Biochemist: A phenylalanine on one of the target's helices sits among several binder side chains, so I'd like to get my bearings there. The target is a nucleotidyltransferase domain protein from Peptococcaceae: MAGVDWEIPLKRVLSRELDRLGLSGYQLLLFGSRARGNASPVSDIDIGIKGVEAIPFPLLSELRDAVDNLNLPFKVDLVDMTHVSREFYEHAMEGAIVWKG

The starting design is a 63-residue minibinder: SAADEEDFEELQRRFYEAQREYLYELERAEAAGDEEAVREIRREYRRVVRFFRRRYRRYRRRQ

This is the structural model for those sequences.
Amino acid sequence: MAGVDWEIPLKRVLSRELDRLGLSGYQLLLFGSRARGNASPVSDIDIGIKGVEAIPFPLLSELRDAVDNLNLPFKVDLVDMTHVSREFYEHAMEGAIVWKG
Amino acid sequence: SAADEEDFEELQRRFYEAQREYLYELERAEAAGDEEAVREIRREYRRVVRFFRRRYRRYRRRQ
Repeated sequence: MAGVDWEIPLKRVLSRELDRLGLSGYQLLLFGSRARGNASPVSDIDIGIKGVEAIPFPLLSELRDAVDNLNLPFKVDLVDMTHVSREFYEHAMEGAIVWKG
Repeated sequence: SAADEEDFEELQRRFYEAQREYLYELERAEAAGDEEAVREIRREYRRVVRFFRRRYRRYRRRQ
């Protein structure tokens, strides 16, 4: 059973929504256990979004809506990486997979 | 109104503060291998995000 089937629609929707919302210059990242390959079948999905400026909350809320509309069987956490600590960012980037940007 | 825009700016600032705290707590729990704490931290974060999204929609309607 291929666990990546859910990743393809998630990557596609988020990439398209970033473009639609005028955030095409933002990087889209998969990080956490699913990126490092040590996820359990019930692990959450960690998605990072990073640009030169923090994402305005209205736009982040629209991205959240797009993910919710996929009705994935996993919990997805969207993180604006612009505000994270340097230590968190460096840890998250170990093994991260760039989906866009 | 100016008061509404100040309320929105405060709401947005508080959201990013909460996200920063969530990520800090999550990193510590994951490093400790405390899966129960990770689940609870993620649940709480989702409740916080829902709270801020509801307040934002309320702000939008008053515009």

Structural biologist: That is the target's F57, and both binder helices reach it. The site also takes in an acidic cluster, D44, D46 and D77, and a nonpolar patch around V79 and F88. All the structures and binding effects here are computed, not measured.

Biochemist: In binder helix 1, E27 rests against the target's F88. Does the E27L mutant bind less well than the starting design?

Structural biologist: No, it is predicted to bind better. Leucine keeps F88 and adds the target's E87 and H91, while binder Y16 gains contacts with target L60 and D80. A nonpolar side chain probably suits the aromatic ring and avoids putting an acid near E87. This mutant becomes the incumbent, the design that further substitutions build on.

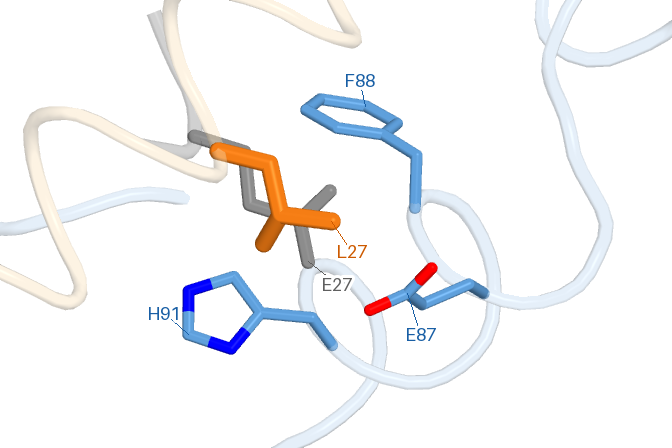
E27L beside target E87, F88 and H91, with the old side chain gray, the new one orange and target residues blue. Dashes in these pictures mark polar contacts in a single prediction; only those that persist from model to model count as bonds in the text.

Biochemist: Binder R20, in helix 1, only grazes the target's H83, V84 and S85. Gain, loss or no change from R20S?

Structural biologist: A predicted loss. Serine just brushes H83, and binder Y16 comes off target L60. Such faint contacts don't explain the result well.

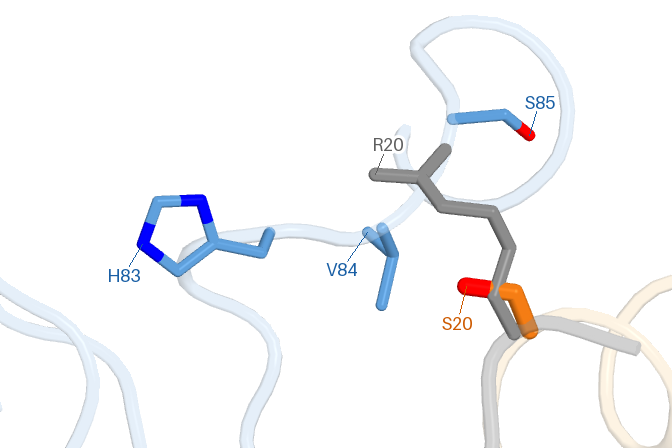
R20S with target H83, V84 and S85.

Biochemist: Binder L23, in helix 1, lies against target V79 and F88, while R57, in helix 2, has no lasting partner. Does L23E+R57V reduce affinity?

Structural biologist: Yes, modelled affinity seems to decrease. Glutamate touches the target's V84 and F88 and hydrogen-bonds to the S85 backbone, but leaves V79, and binder F15 and Y16 lose packing. A charge in that nonpolar patch may be costly, though neither substitution is isolated.

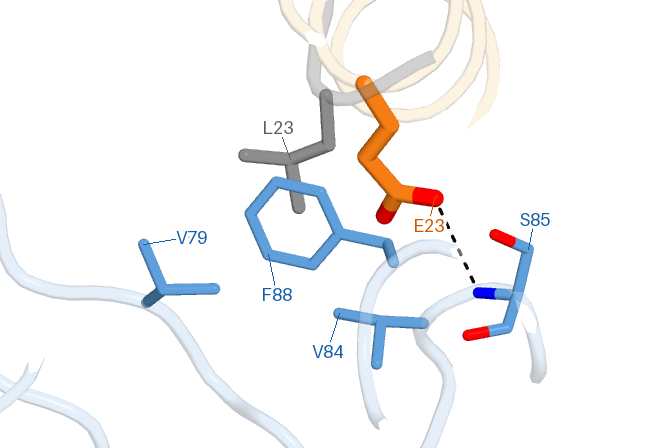
L23E with target V79, V84, S85 and F88.

Biochemist: Staying with that leucine against target V79 and F88, assess whether L23F damages binding.

Structural biologist: It doesn't; predicted binding is stable. Phenylalanine meets the same residues, so the patch apparently accepts a larger hydrophobic group without rewarding it. The incumbent keeps L23.

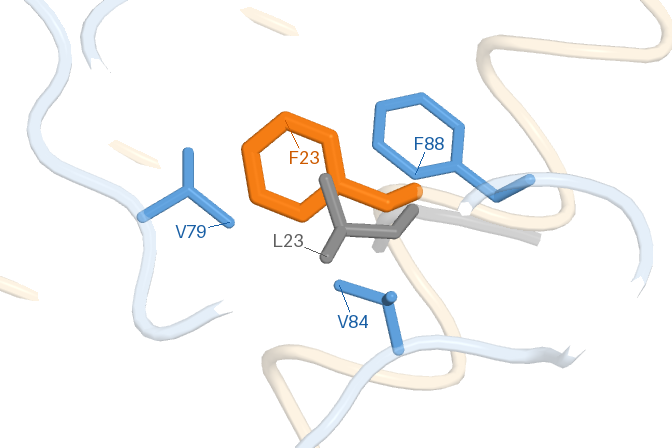
L23F with target V79, V84 and F88.

Biochemist: In binder helix 2, R46 forms salt bridges with target D44 and D77 and leans on K75. Does the R46M mutant bind less well than the incumbent?

Structural biologist: Yes, less well, by the prediction. Methionine finds no stable contact. It is long but uncharged, which suggests that the positive tip is what holds this side chain to the acids.

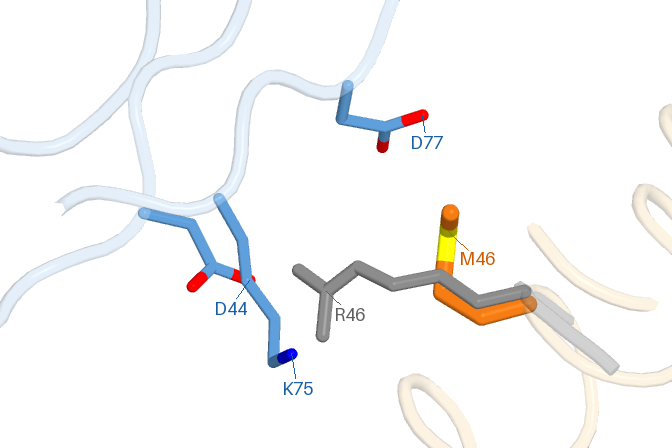
R46M with target D44, K75 and D77.

Biochemist: Binder Q19, in helix 1, hydrogen-bonds to the target backbone at D80 and H83. Gain, loss or no change from Q19N?

Structural biologist: No change is predicted. The shorter amide keeps only the H83 bond, which may be enough. Elsewhere, binder Y24 meets target E87 and binder Y16 leaves target L60. Q19 stays.

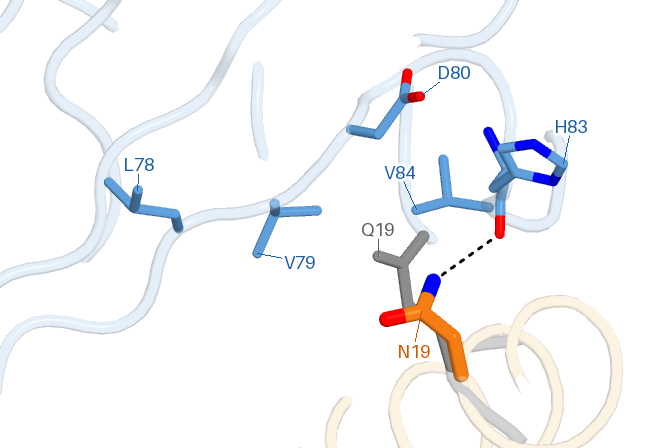
Q19N with target L78, V79, D80, H83 and V84.

Biochemist: The incumbent's L27 touches target E87, F88 and H91. Does L27V reduce affinity?

Structural biologist: No, computed affinity seems steady. Valine gives up E87 but still reaches F88 and H91, so nonpolar contact with those rings is probably what counts. Leucine is retained.

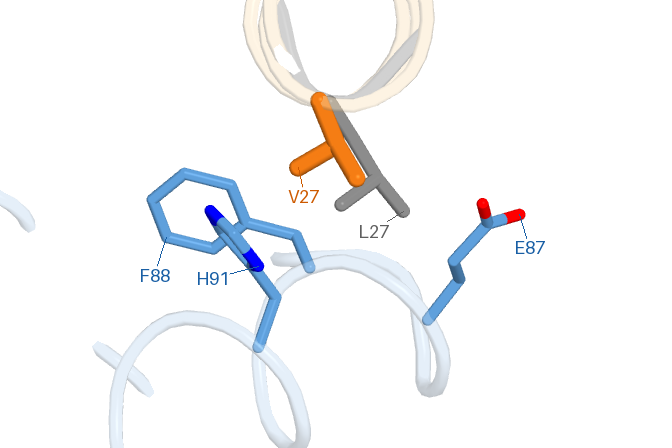
L27V with target E87, F88 and H91.

Biochemist: Back to binder R20 and its light touch on target H83, V84 and S85. Assess whether R20V damages binding.

Structural biologist: It doesn't; binding holds in the model. Valine settles against H83. Binder Y22 gains target D46 and V79, and binder L23 gains target F31, while binder Y16 loses target L60 and D80. The charge thus looks dispensable, and valine may offer packing that serine cannot. The incumbent stands.

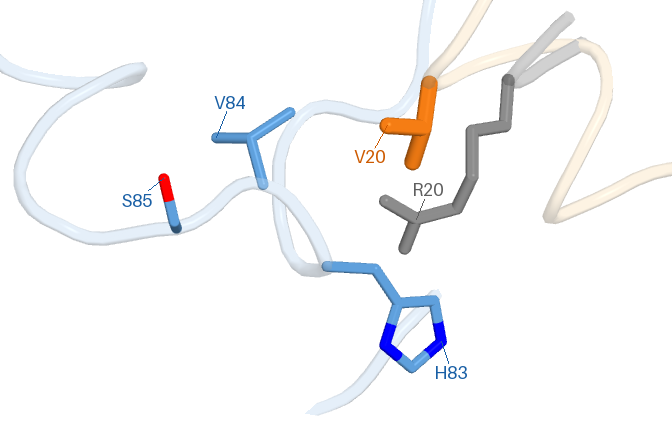
R20V with target H83, V84 and S85.

Biochemist: Binder R42, in helix 2, makes salt bridges to target D44, D46 and D77. Does the R42V mutant bind less well than the incumbent?

Structural biologist: Yes, it is expected to bind less well. It cannot be placed reliably on the target, so I can't describe new contacts. Presumably a short, neutral side chain leaves the acidic cluster missing a partner.

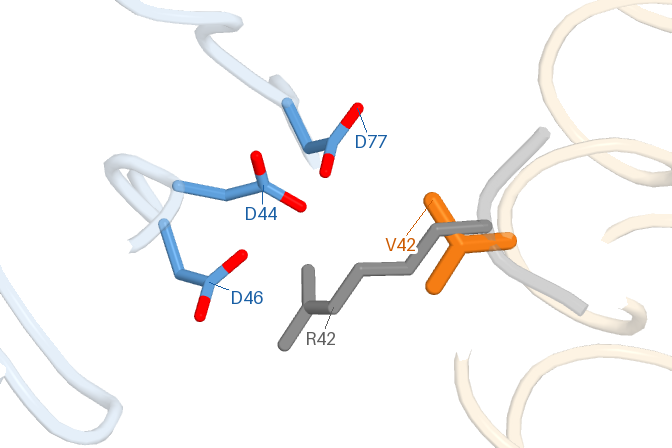
R42V with target D44, D46 and D77.

Biochemist: Further along that binder helix, V49 sits against the target's R64. Gain, loss or no change from V49D?

Structural biologist: A loss, as computed. Aspartate hardly reaches R64 and forms no salt bridge. Binder R53 ends up near that like-charged arginine, and binder Q19 loses its bond to target D80. Nonpolar packing may serve better here than an opposite charge that fails to pair.

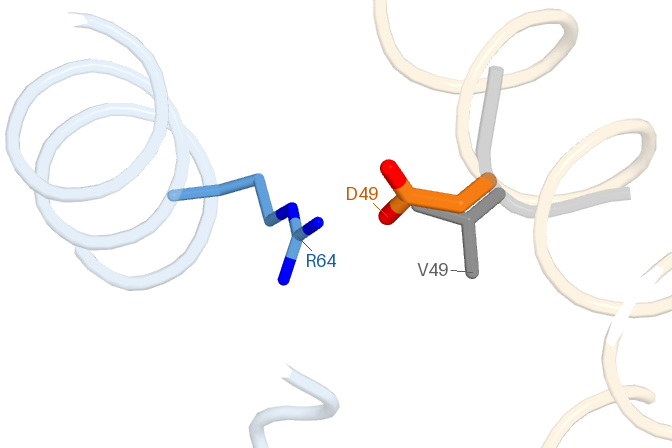
V49D with target R64.

Biochemist: Binder R53, also in helix 2, lies along target R64 and pairs with D65 and D68. Does R53W reduce affinity?

Structural biologist: No, predicted affinity seems steady. Tryptophan trades the salt bridges for packing against target F57, L60, S61 and R64, while binder F15, V49 and F52 lose contacts there. The gains and losses plausibly cancel, and R53 stays.

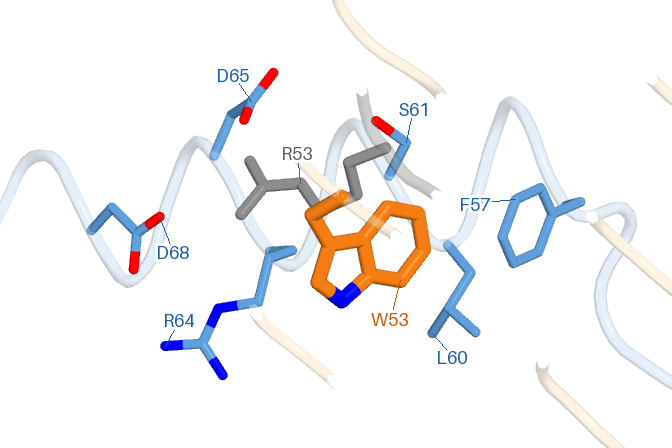
R53W with target F57, L60, S61, R64, D65 and D68.

Biochemist: Return to binder Q19, with its bonds to the backbone of target D80 and H83. Assess whether Q19W damages binding.

Structural biologist: It does; predicted binding suffers badly. No trustworthy arrangement of the complex emerges. Since asparagine is tolerated, I infer that a small amide fits against this stretch of backbone and a bulky indole does not.

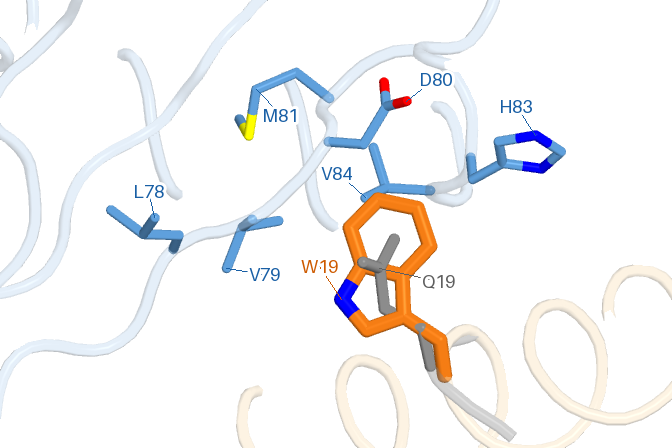
Q19W laid onto the incumbent's pose, with target L78, V79, D80, M81, H83 and V84.

Biochemist: Near the end of binder helix 2, R60 just skims target E62. Does the R60N mutant bind less well than the incumbent?

Structural biologist: No, about as well in the prediction. Asparagine makes no persistent contact, so that glancing encounter probably contributes little. The substitution isn't kept.

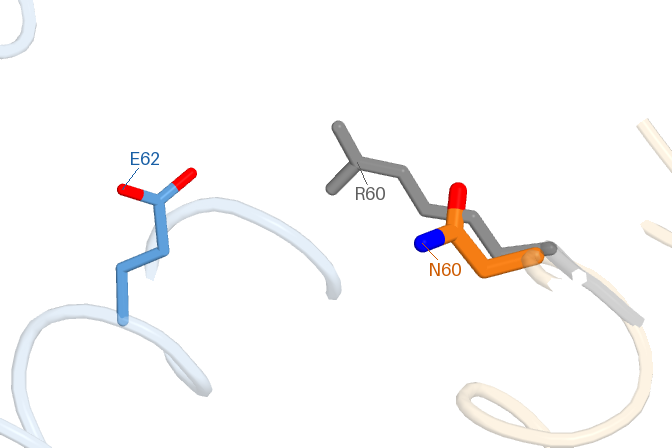
R60N with target E62.

Biochemist: Binder Y56, in helix 2, rests on the target's F57 and P58. Gain, loss or no change from Y56L?

Structural biologist: A predicted gain. Leucine touches the same pair, while binder V49 leaves target R64 and binder R53 sits close to that like charge. Those contacts don't explain the improvement, though leucine may fit the rings more neatly. The incumbent is now E27L+Y56L.

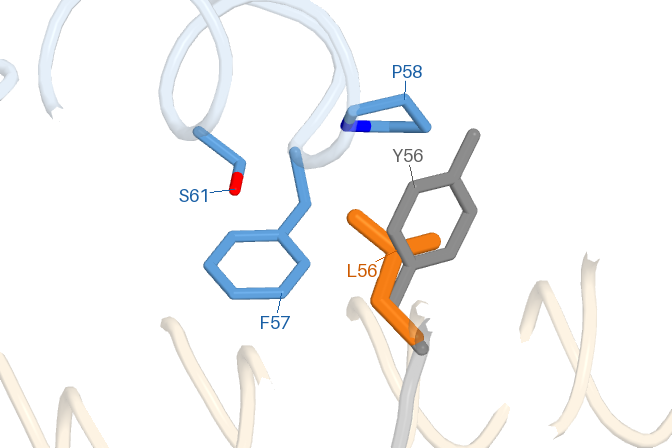
Y56L with target F57, P58 and S61.

Biochemist: In this incumbent, Q19 still bonds to the target backbone at D80 and H83. Does Q19R reduce affinity?

Structural biologist: Yes, computed affinity seems to fall sharply, and the binder has no dependable placement. Arginine can donate hydrogen bonds, but its length and charge may be hard to accommodate here.

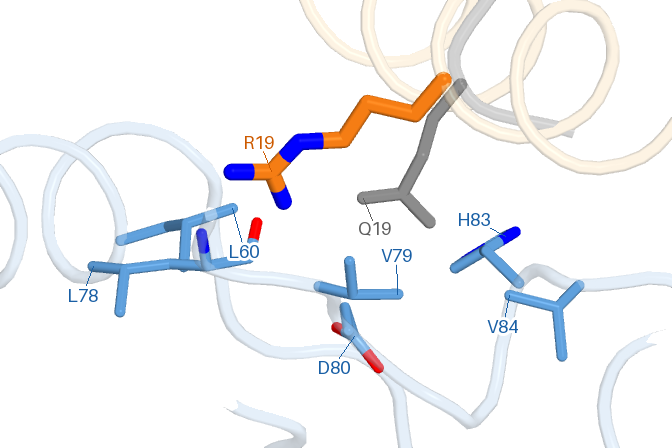
Q19R laid onto the incumbent's pose, with target L60, L78, V79, D80, H83 and V84.

Biochemist: Binder E25, in helix 1, has no regular target contact, and F52, in helix 2, leans on target F57. Assess whether E25L+F52L damages binding.

Structural biologist: It doesn't; predicted binding improves greatly. L25 still has no steady partner, and L52 still meets F57. The contact changes lie elsewhere: binder Y16, Q19 and Y22 gain target A54, V79 and D77, respectively, while binder Y16, Q19 and R20 lose target L60, H83 and V84. The binder may seat itself a little differently, but I can't credit either substitution alone. Both join the incumbent.

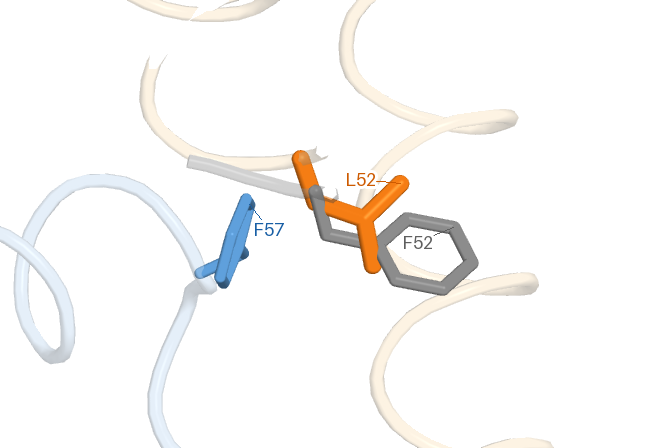
F52L with target F57.

Biochemist: Binder Q19 now touches target V79 and bonds to the D80 backbone, while E9, earlier in binder helix 1, has no consistent partner. Does the E9R+Q19R mutant bind less well than the incumbent?

Structural biologist: Yes, far less well by the prediction, with no credible pose to inspect. Q19R is the likely cause, given its earlier result alone; the effect of E9R is unknown.

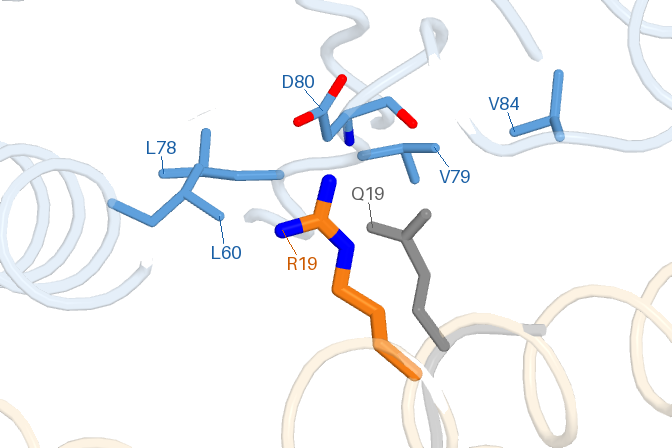
Q19R laid onto the incumbent's pose, with target L60, L78, V79, D80 and V84.

Biochemist: Which design comes out best overall?

Structural biologist: E25L+E27L+F52L+Y56L, which has a confidently modelled interface and is predicted to bind far better than the start. Its sequence is: SAADEEDFEELQRRFYEAQREYLYLLLRAEAAGDEEAVREIRREYRRVVRFLRRRLRRYRRRQ

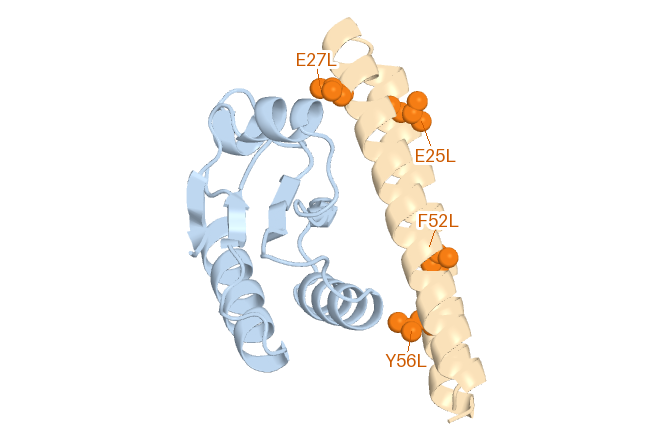
The final complex, with the target pale blue, the binder pale orange and side chains that differ from the start as orange spheres.

Biochemist: So what does this target want from a binder?

Structural biologist: The predictions favor nonpolar cover for both of its phenylalanine patches. Around target F57, the final binder places L11, F15, L52 and L56, with leucine preferred to tyrosine at 56, while its Q12 and Y16 hydrogen-bond to the nearby target backbone. At target F88, the predictions favor hydrophobic binder residues: leucine or phenylalanine at 23, and leucine or valine at 27.

They also favor arginines at binder 42 and 46, facing the target's acidic cluster, and a modest amide at binder 19, against the target backbone around D80. Binder 53 can use either salt bridges or aromatic packing, and 20 accepts arginine or valine.

In the binder, they argue most strongly against tryptophan or arginine at 19. They also disfavor swapping R42 or R46 for a nonpolar residue, serine at 20, aspartate at 49 and, less certainly, glutamate at 23.